Designing an antibody Fv against a bacterial translational repressor

The starting design is an antibody Fv, a heavy and a light variable domain, with no reliably modelled position on its target. That target is the cytotoxic translational repressor of a toxin-antitoxin stability system from Alphaproteobacteria.

Target sequence: MKDIRYTSAAASDLRKYRSVAKRPMAKLERYSQTGGGDVTQLVGSTAKRLRDGDFRMIFVEDETEILVTKIAPRGQIYE

Starting design: VH: EVQLVQSGAEVKKPGASVKVSCKASGYTFTDANIYWVRQAPGQGLEWIGEILLMVGIKNFNEKFKSRATLTVDTSTSTAYLELSSLRSEDTAVYYCARDYDEDYWGQGTLVTVSS VL: DIQMTQSPSSLSASVGDRVTITCKASQNVSNFLAWFQQKPGKAPKGLIRSASTLESGVPSRFSGSGSGTDFTLTISSLQPEDFATYYCQQIGGIPDTFGQGTKVEIK

Backbone model:
Amino acid sequence: MKDIRYTSAAASDLRKYRSVAKRPMAKLERYSQTGGGDVTQLVGSTAKRLRDGDFRMIFVEDETEILVTKIAPRGQIYE
Amino acid sequence: EVQLVQSGAEVKKPGASVKVSCKASGYTFTDANIYWVRQAPGQGLEWIGEILLMVGIKNFNEKFKSRATLTVDTSTSTAYLELSSLRSEDTAVYYCARDYDEDYWGQGTLVTVSS
Amino acid sequence: DIQMTQSPSSLSASVGDRVTITCKASQNVSNFLAWFQQKPGKAPKGLIRSASTLESGVPSRFSGSGSGTDFTLTISSLQPEDFATYYCQQIGGIPDTFGQGTKVEIK
């Protein structure tokens, strides 16, 4: 089970989307435990994307830790 | 019913510290962000900082960062603001607030700093 | 810091009047703007989140509009209980900042 941490940028995103963030965060917690979920590695990057409806969480991970770097609706996360 | 109940009024001398508590009820404490705002007499609102409880991250207004400490006790569903090195201009009503799906505020805590 | 400028700083109006308060941000805050009402001696009460979404229990005479840097709170038919000071708050950047407030007085 990996520890989940958030960058300052991701924390700012959570403030903006706080009313809808609980479900995707729960999915990321499940991913940290089981490796399951709607997760894709981004092309040309070690970063991964977890999807929950129209929202995306971008993160990187190693053997012990997940670091979330961005959270946004689909259209905003790739800007 | 969501409630945020704050500790009572405080009178402090310059240079002292104050710790204001904010006890939450009626919701899952770790689901929502808690933030702190103060209002000097006859003045507007000033944001002090916040705790993003779902992730354990704290953000501060740089004006207060060196003197403000934000903590929580999840076993009692209580948030705390501690402000050190008090000055007379720190006299204000201090509010905690929760911003999740709805906006809720504590009743306010008057902190008076005088010699 | 993102500065929030409200206009007007105060106004007087009669019951039934349409009241408009504006808030201008020094930088783009998208729709991350809230409106609050505060009556003397009481905590602020949220009215509008995300520029235009009414908080639960807020009367429909209140509405919000705008995005980016220019935002408006409208009270379509002013009621005696709407005597208060109104604040905007941006949460698009840290620190959060509030407008200086608009005091609405009932004639």
């Amino acid at each position: 089970m990996k520890d989940i941490r958030y960058t300052s940028a991701a924390a700012s995103d959570l403030r903006k989307y706080r009313s809808v963030a609980k479900r995707p965060m729960a999915k990321l917690e499940r991913y940290s435990q089981t490796g399951g979920g709607d997760v894709t590695q981004l092309v040309g990057s070690t970063a991964k994307r977890l999807r929950d409806g129209d929202f995306r969480m971008i993160f990187v991970e190693d053997e012990t830790e997940i670091l979330v770097t961005k959270i946004a609706p689909r259209g905003q996360i790739y800007e | 019913e969501v409630q945020l109940v704050q500790s009572g009024a405080e009178v402090k001398k310059p240079g002292a510290s104050v710790k204001v508590s904010c006890k939450a009820s009626g919701y899952t404490f770790t689901d929502a962000n808690i933030y702190w705002v103060r209002q000097a007499p006859g003045q507007g609102l000033e944001w002090i900082g916040e705790i993003l409880l779902m992730v354990g991250i704290k953000n501060f207004n740089e004006k207060f960062k060196s003197r403000a400490t934000l903590t929580v006790d999840t076993s009692t569903s209580t948030a705390y603001l501690e402000l050190s090195s008090l000055r007379s201009e720190d006299t204000a009503v201090y509010y905690c607030a929760r911003d999740y799906d709805e906006d809720y505020w504590g009743q306010g805590t008057l902190v008076t700093v005088s010699s | 810091d993102i500065q929030m400028t409200q206009s007007p700083s105060s106004l007087s109006a009669s019951v039934g009047d349409r009241v408009t308060i504006t808030c201008k941000a020094s930088q783009n805050v998208s729709n991350f703007l809230a409106w609050f009402q505060q009556k003397p001696g009481k905590a602020p009460k949220g009215l509008i989140r995300s520029a235009s979404t009414l908080e639960s229990g807020v009367p429909s005479r209140f509405s919000g509009s705008g995005s980016g840097t220019d935002f408006t709170l409208t009270i379509s038919s002013l009621q005696p209980e709407d005597f208060a000071t109104y604040y905007c708050q941006q949460i698009g950047g840290i620190p959060d900042t509030f407008g200086q407030g608009t005091k609405v007085e009932i004639k």

All structures and binding outcomes here come from computation, not experiment. Binder residues are labelled heavy or light, and numbering runs sequentially along each chain rather than by an antibody scheme. Each variant is made from, and compared with, the parent: the best design so far.

1. What does heavy M54T/D101A do? Prediction: The pair is predicted to impair binding, so the starting design remains the parent. It shortens a flexible hydrophobic side chain in CDR-H2 and removes a negative charge from CDR-H3. Neither design has a dependable placement, so contacts cannot explain the difference.

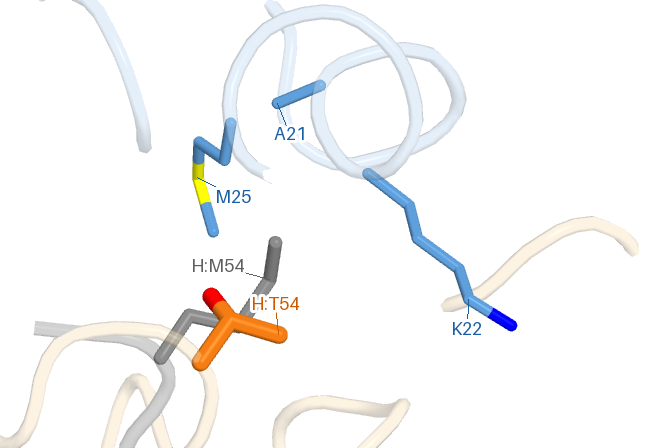
Heavy M54T with target A21, K22 and M25; in close-ups, old side chains are gray, new ones orange and target residues blue. Throughout, dashed lines are the polar contacts of just the one model drawn; a bond that most other predictions lack is treated as absent in the text.

2. How does heavy D101E with light I91H/G92N/I94V fare? Prediction: This variant is predicted to improve binding and becomes the parent. The Fv now takes a defined position. Light H91 packs against target K16 and R18, hydrogen-bonds to the backbone of target K16, and uses its own backbone to bond with target R15. Light V94 rests against target R15, while light N92 grazes target R15 and K16 and heavy E101 grazes target S19. The histidine looks the most involved, but its effect is not isolated.

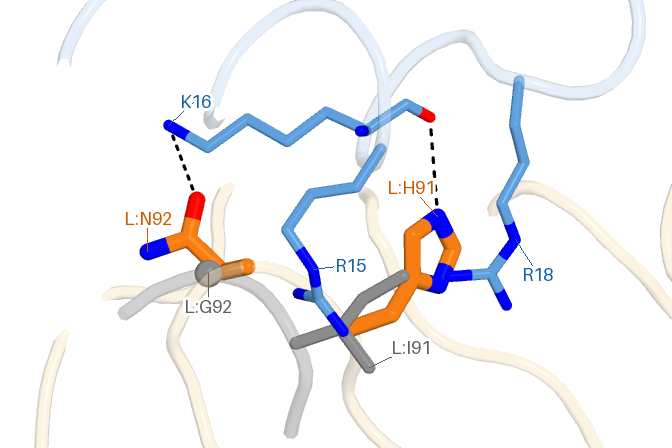
Light I91H/G92N with target R15, K16 and R18.

3. What follows from heavy V55F/D99Q with light F32E/H91E? Prediction: The set is predicted to impair binding greatly and is dropped. No reliable placement remains. In the parent, heavy D99 forms a salt bridge with target R18, heavy V55 lies against target Y6 and L14, and light F32 against target K16 and Y17. Neutralizing the acid, enlarging the valine or losing the rings at light 32 and 91 could each contribute.

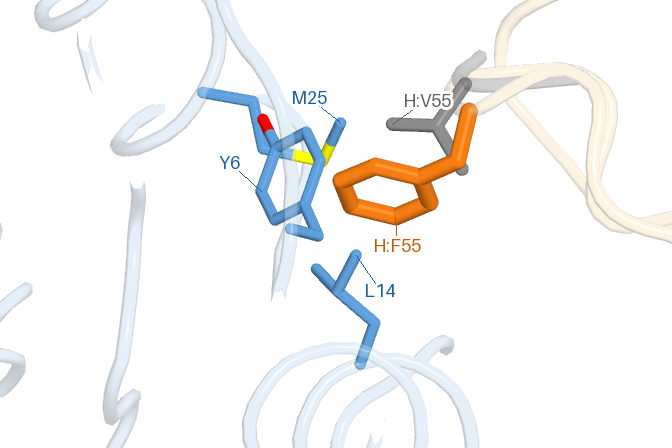
Heavy V55F, laid onto the parent's pose, with target Y6, L14 and M25.

4. What about heavy V55T with light F32H/R49K/H91R? Prediction: Binding is predicted to stay about the same, and the parent is kept. Heavy T55 and light H32 preserve their predecessors' packing, suggesting that similar shapes can serve despite added polarity. Light K49 loses a faint contact with target S19. Light R91 gives up the histidine's hydrogen bonds and puts a positive charge near target R18; the contacts do not explain why this costs so little.

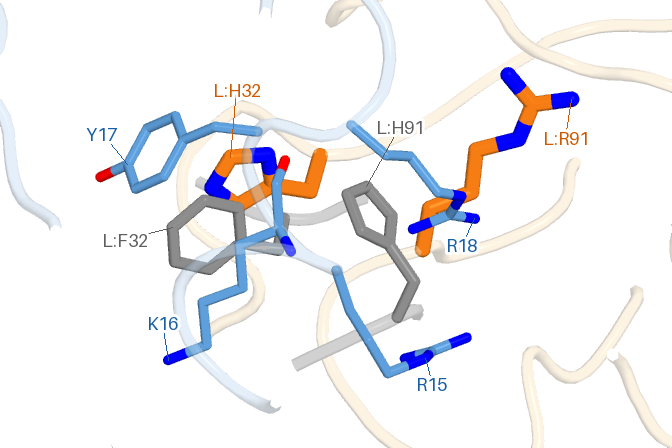
Light H91R/F32H with target R15, K16, Y17 and R18.

5. How does heavy L52K/E101G with light V94I compare? Prediction: It is predicted to impair binding severely, so the parent stands. The Fv loses its defined position. Heavy L52 and light V94 both lean on target R15 in the parent, so the lysine may repel that arginine and the isoleucine may crowd it. Heavy E101G also removes an acid near target S19.

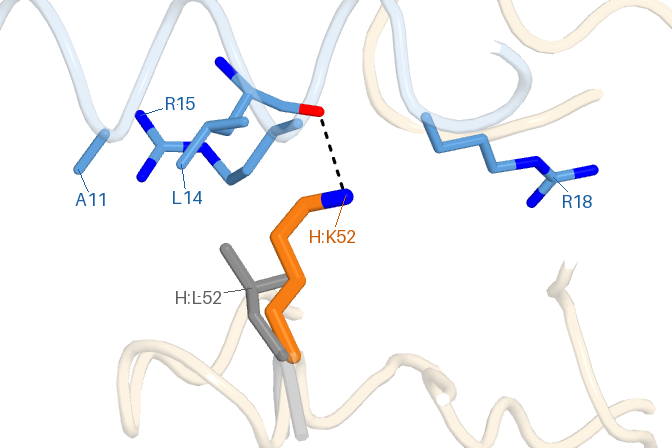
Heavy L52K with target A11, L14, R15 and R18.

6. What is the effect of heavy N33H/Y100M? Prediction: These replacements are predicted to improve binding, and both carry forward. Heavy N33 only brushes target R18, whereas the larger histidine packs against it and forms a hydrogen bond. Heavy M100 keeps the tyrosine's packing on target K22 but loses its hydrogen bond to that residue's backbone. The closer hold on target R18 plausibly outweighs the loss.

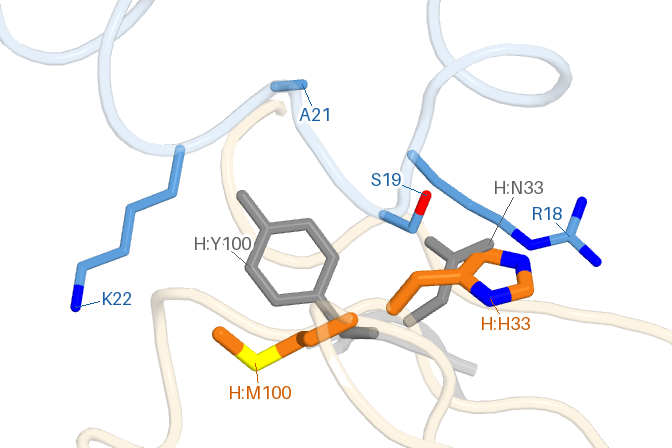
Heavy Y100M/N33H with target R18, S19, A21 and K22.

7. What happens with heavy D31T and light F32H/G93L/D96R? Prediction: Together they are predicted to impair binding sharply, and none is kept. The model no longer settles on a position. In the parent, heavy D31 pairs with target K22, and light D96 with target R15 and R18. Reversing the charge beside those arginines is a likely cause, while light F32H is tolerated in variant 4.

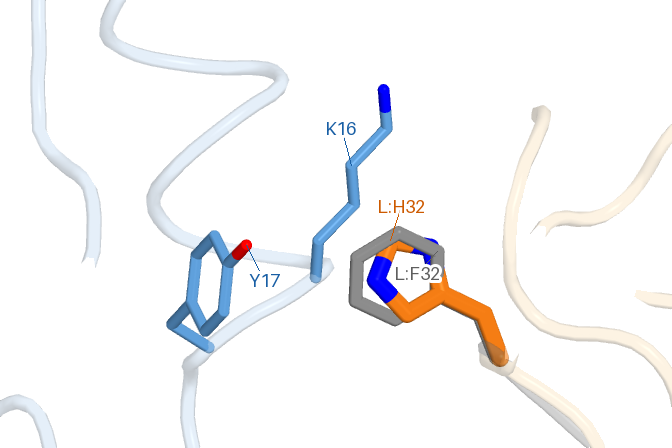
Light F32H, laid onto the parent's pose, with target K16 and Y17.

8. Where does heavy E50Y/M54F/M100N lead? Prediction: The variant is predicted to impair binding greatly and is discarded. Its placement is uncertain. Tyrosine cannot reproduce the salt bridge from heavy E50 to target R15, and a rigid phenylalanine may fit poorly where heavy M54 lies along target A21, K22 and M25. Heavy M100N also shortens a side chain that rests on target K22.

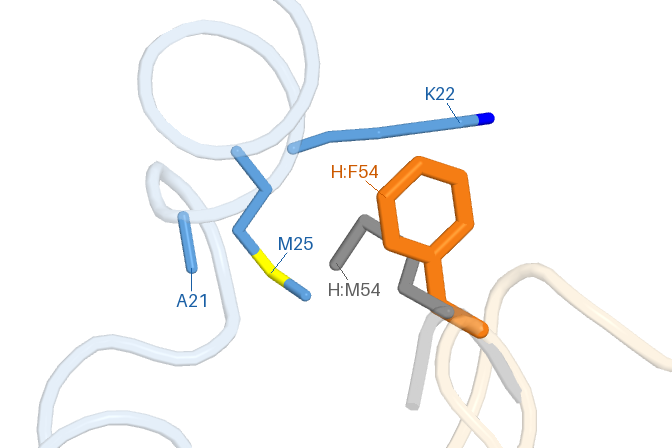
Heavy M54F with target A21, K22 and M25.

9. What comes of heavy D31P/E101R with light G93D/D96Q? Prediction: This combination is predicted to impair binding severely, leaving the parent in place. No dependable pose emerges. As in variant 7, the acids that pair with target K22, R15 and R18 are replaced, and a new acid at light 93 does not rescue the design. The exact location of a charge probably matters, though the proline or added arginine could also hurt.

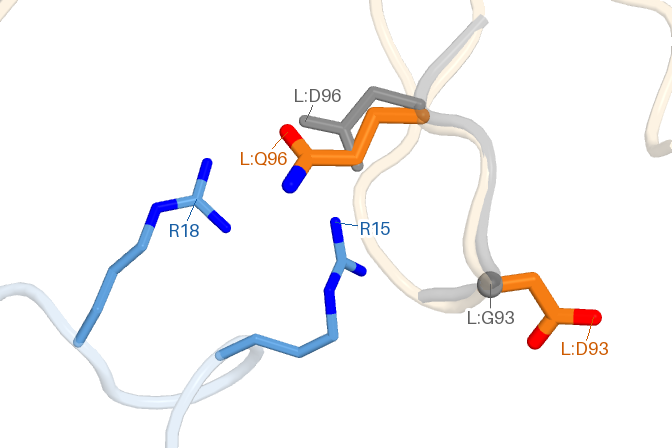
Light D96Q/G93D, laid onto the parent's pose, with target R15 and R18.

10. How does heavy V55L/D99S with light F32Y perform? Prediction: It is predicted to impair binding by a wide margin and is set aside. The Fv cannot be placed reliably. Heavy 55 stays hydrophobic and light 32 aromatic, but serine at heavy 99 cannot form the salt bridge to target R18. That loss, shared with variant 3, is a reasonable suspect, although both variants also alter the other two positions.

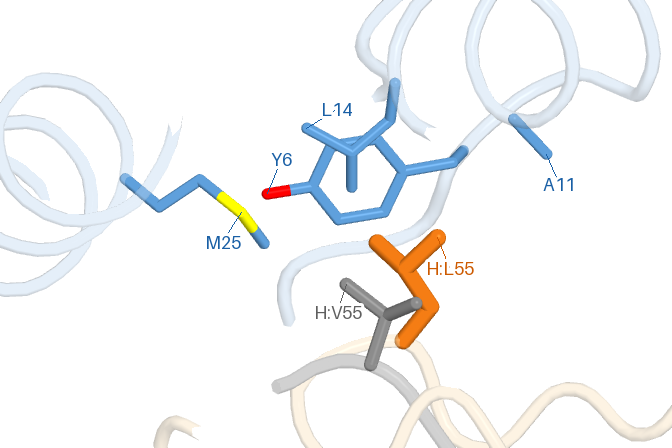
Heavy V55L with target Y6, A11, L14 and M25.

11. What does heavy V55I/E102D with light H91Y do? Prediction: The set is predicted to improve binding and gives the next parent. Heavy I55 retains the valine's contacts with target Y6 and L14 and also reaches target A11, apparently filling this nonpolar patch more fully. Light Y91 keeps the backbone hydrogen bond to target R15 and packing on target K16, but loses the histidine's other contacts. Heavy 102 has no steady contact before or after.

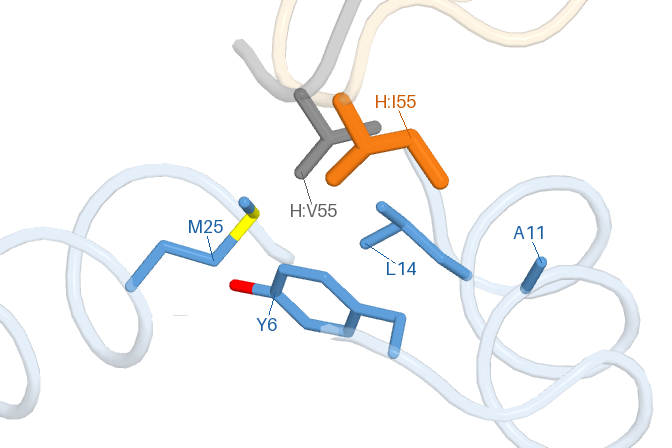
Heavy V55I with target Y6, A11, L14 and M25.

12. What about heavy M54L/M100L with light R49T? Prediction: These replacements are predicted to impair binding and are not retained. Heavy L54 still meets target M25, but heavy L100 loses a marginal contact with target K22, and light T49 loses the arginine's packing against target S19. Shorter reach may account for the decline.

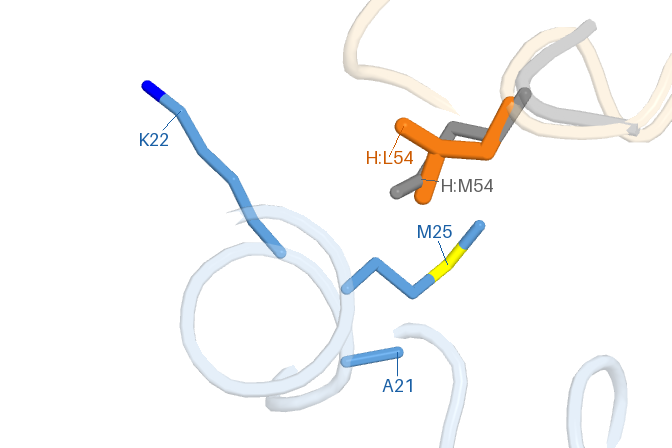
Heavy M54L with target A21, K22 and M25.

13. How does heavy L52I/D103I with light G93K fare? Prediction: All three carry forward, as the variant is predicted to improve binding. Their own contacts do not explain it: heavy I52 touches target L14 and R15 more lightly than leucine does, light 93 still only skims target R15, and heavy 103 has no steady contact. Elsewhere, heavy H33 gains packing on target R15 and light Y91 on target R18, suggesting a small resettling of the interface.

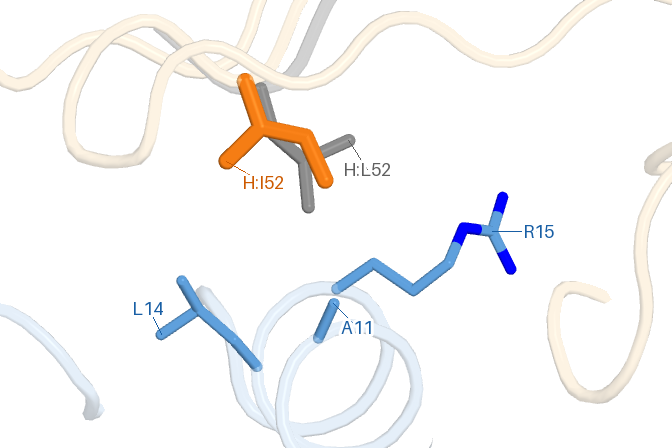
Heavy L52I with target A11, L14 and R15.

14. What follows from heavy G56N/I57T? Prediction: Binding is predicted to be essentially unchanged, so the parent stays. Heavy 56 makes no lasting contact as either residue, and heavy T57 loses only a glancing touch on target A11. Both positions appear peripheral.

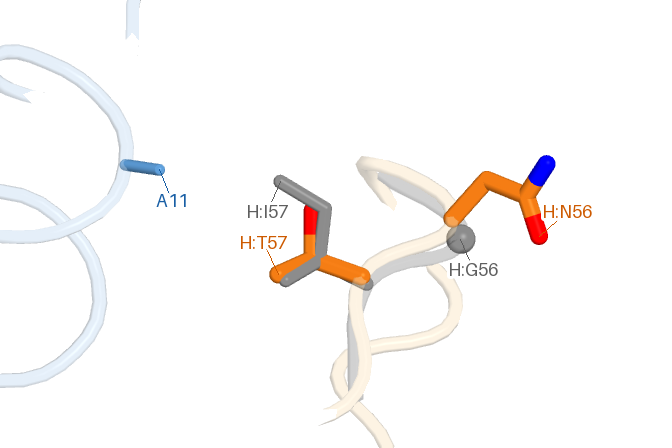
Heavy I57T/G56N with target A11.

15. What is the effect of heavy I34M/I52Q/G56N with light D96E? Prediction: This variant is predicted to improve binding and becomes the parent. Heavy Q52 packs against target R15 and hydrogen-bonds to the backbone of target A11, which an isoleucine side chain cannot do. Light D96 by now pairs only with target R15, while the longer glutamate bridges to target R18 too. Target R15 also gains packing from heavy E50 and a hydrogen bond from the backbone of light N92. Heavy 34 and 56 make no steady contact, so the glutamine and glutamate are the likelier contributors.

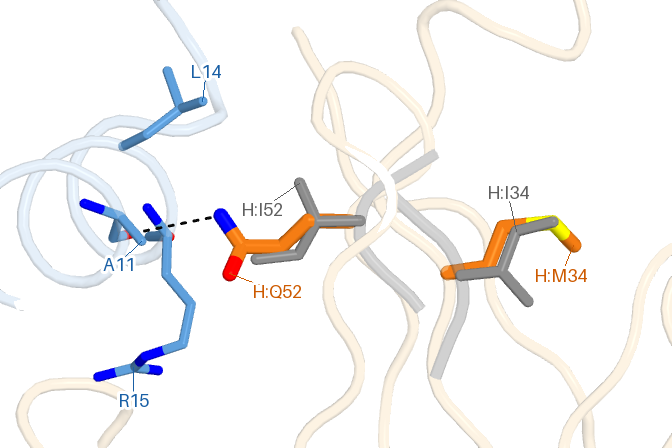
Heavy I52Q/I34M with target A11, L14 and R15.

16. What happens with heavy N59K and light F32L/Y91K/K93R? Prediction: The set is predicted to impair binding greatly and is dropped. The Fv shifts to a different pose, with salt bridges from heavy K59 to target D3 and from light R93 to target D62. Light 32 and 91, whose rings cover target K16, Y17 and R18 in the parent, now make only faint contacts around target L67. Losing those rings while adding positive charge probably disfavors the original, basic site.

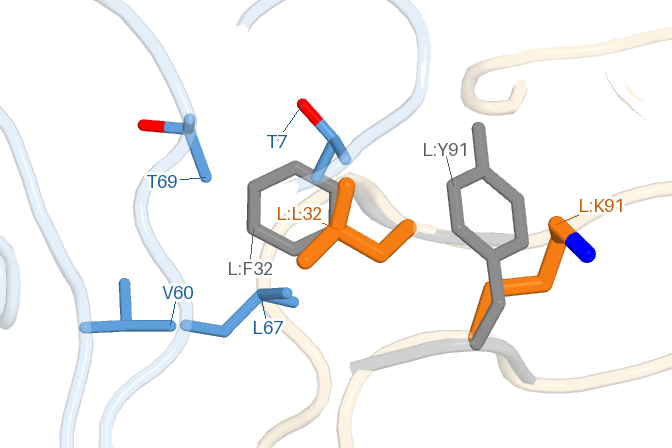
Light F32L/Y91K, with the parent laid onto the variant's pose, beside target T7, V60, L67 and T69.

The best design is variant 15, which has a confidently modelled interface and is predicted to bind far better than the start. It carries heavy N33H/I34M/L52Q/V55I/G56N/Y100M/D101E/E102D/D103I and light I91Y/G92N/G93K/I94V/D96E.

Final design: VH: EVQLVQSGAEVKKPGASVKVSCKASGYTFTDAHMYWVRQAPGQGLEWIGEIQLMINIKNFNEKFKSRATLTVDTSTSTAYLELSSLRSEDTAVYYCARDMEDIYWGQGTLVTVSS VL: DIQMTQSPSSLSASVGDRVTITCKASQNVSNFLAWFQQKPGKAPKGLIRSASTLESGVPSRFSGSGSGTDFTLTISSLQPEDFATYYCQQYNKVPETFGQGTKVEIK

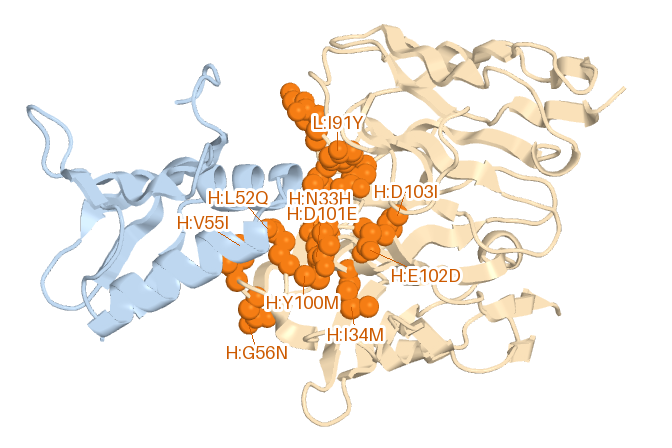
The whole final complex, with the target pale blue, the binder pale orange and side chains that differ from the start as orange spheres.

The predictions favor a binder that surrounds target R15 and R18 with acids: heavy E50 for the first, heavy D99 for the second and light E96 for both. Heavy H33, heavy Q52 and light V94 add packing, while the glutamine and the backbones of light 91 and 92 supply hydrogen bonds. Rings at light 32 and 91 suit the surface around target K16, and long side chains at heavy 54 and light 49 reach target M25 and S19, respectively. At heavy 55, a beta-branched residue, isoleucine in the best design, appears to suit target Y6, A11 and L14.

Because replacements always come in groups, these individual preferences are inferences. The predictions argue against removing those acids, putting positive charge at heavy 52 or light 96, placing bulky rings at heavy 54 or 55, and stripping the rings from light 32 and 91 together.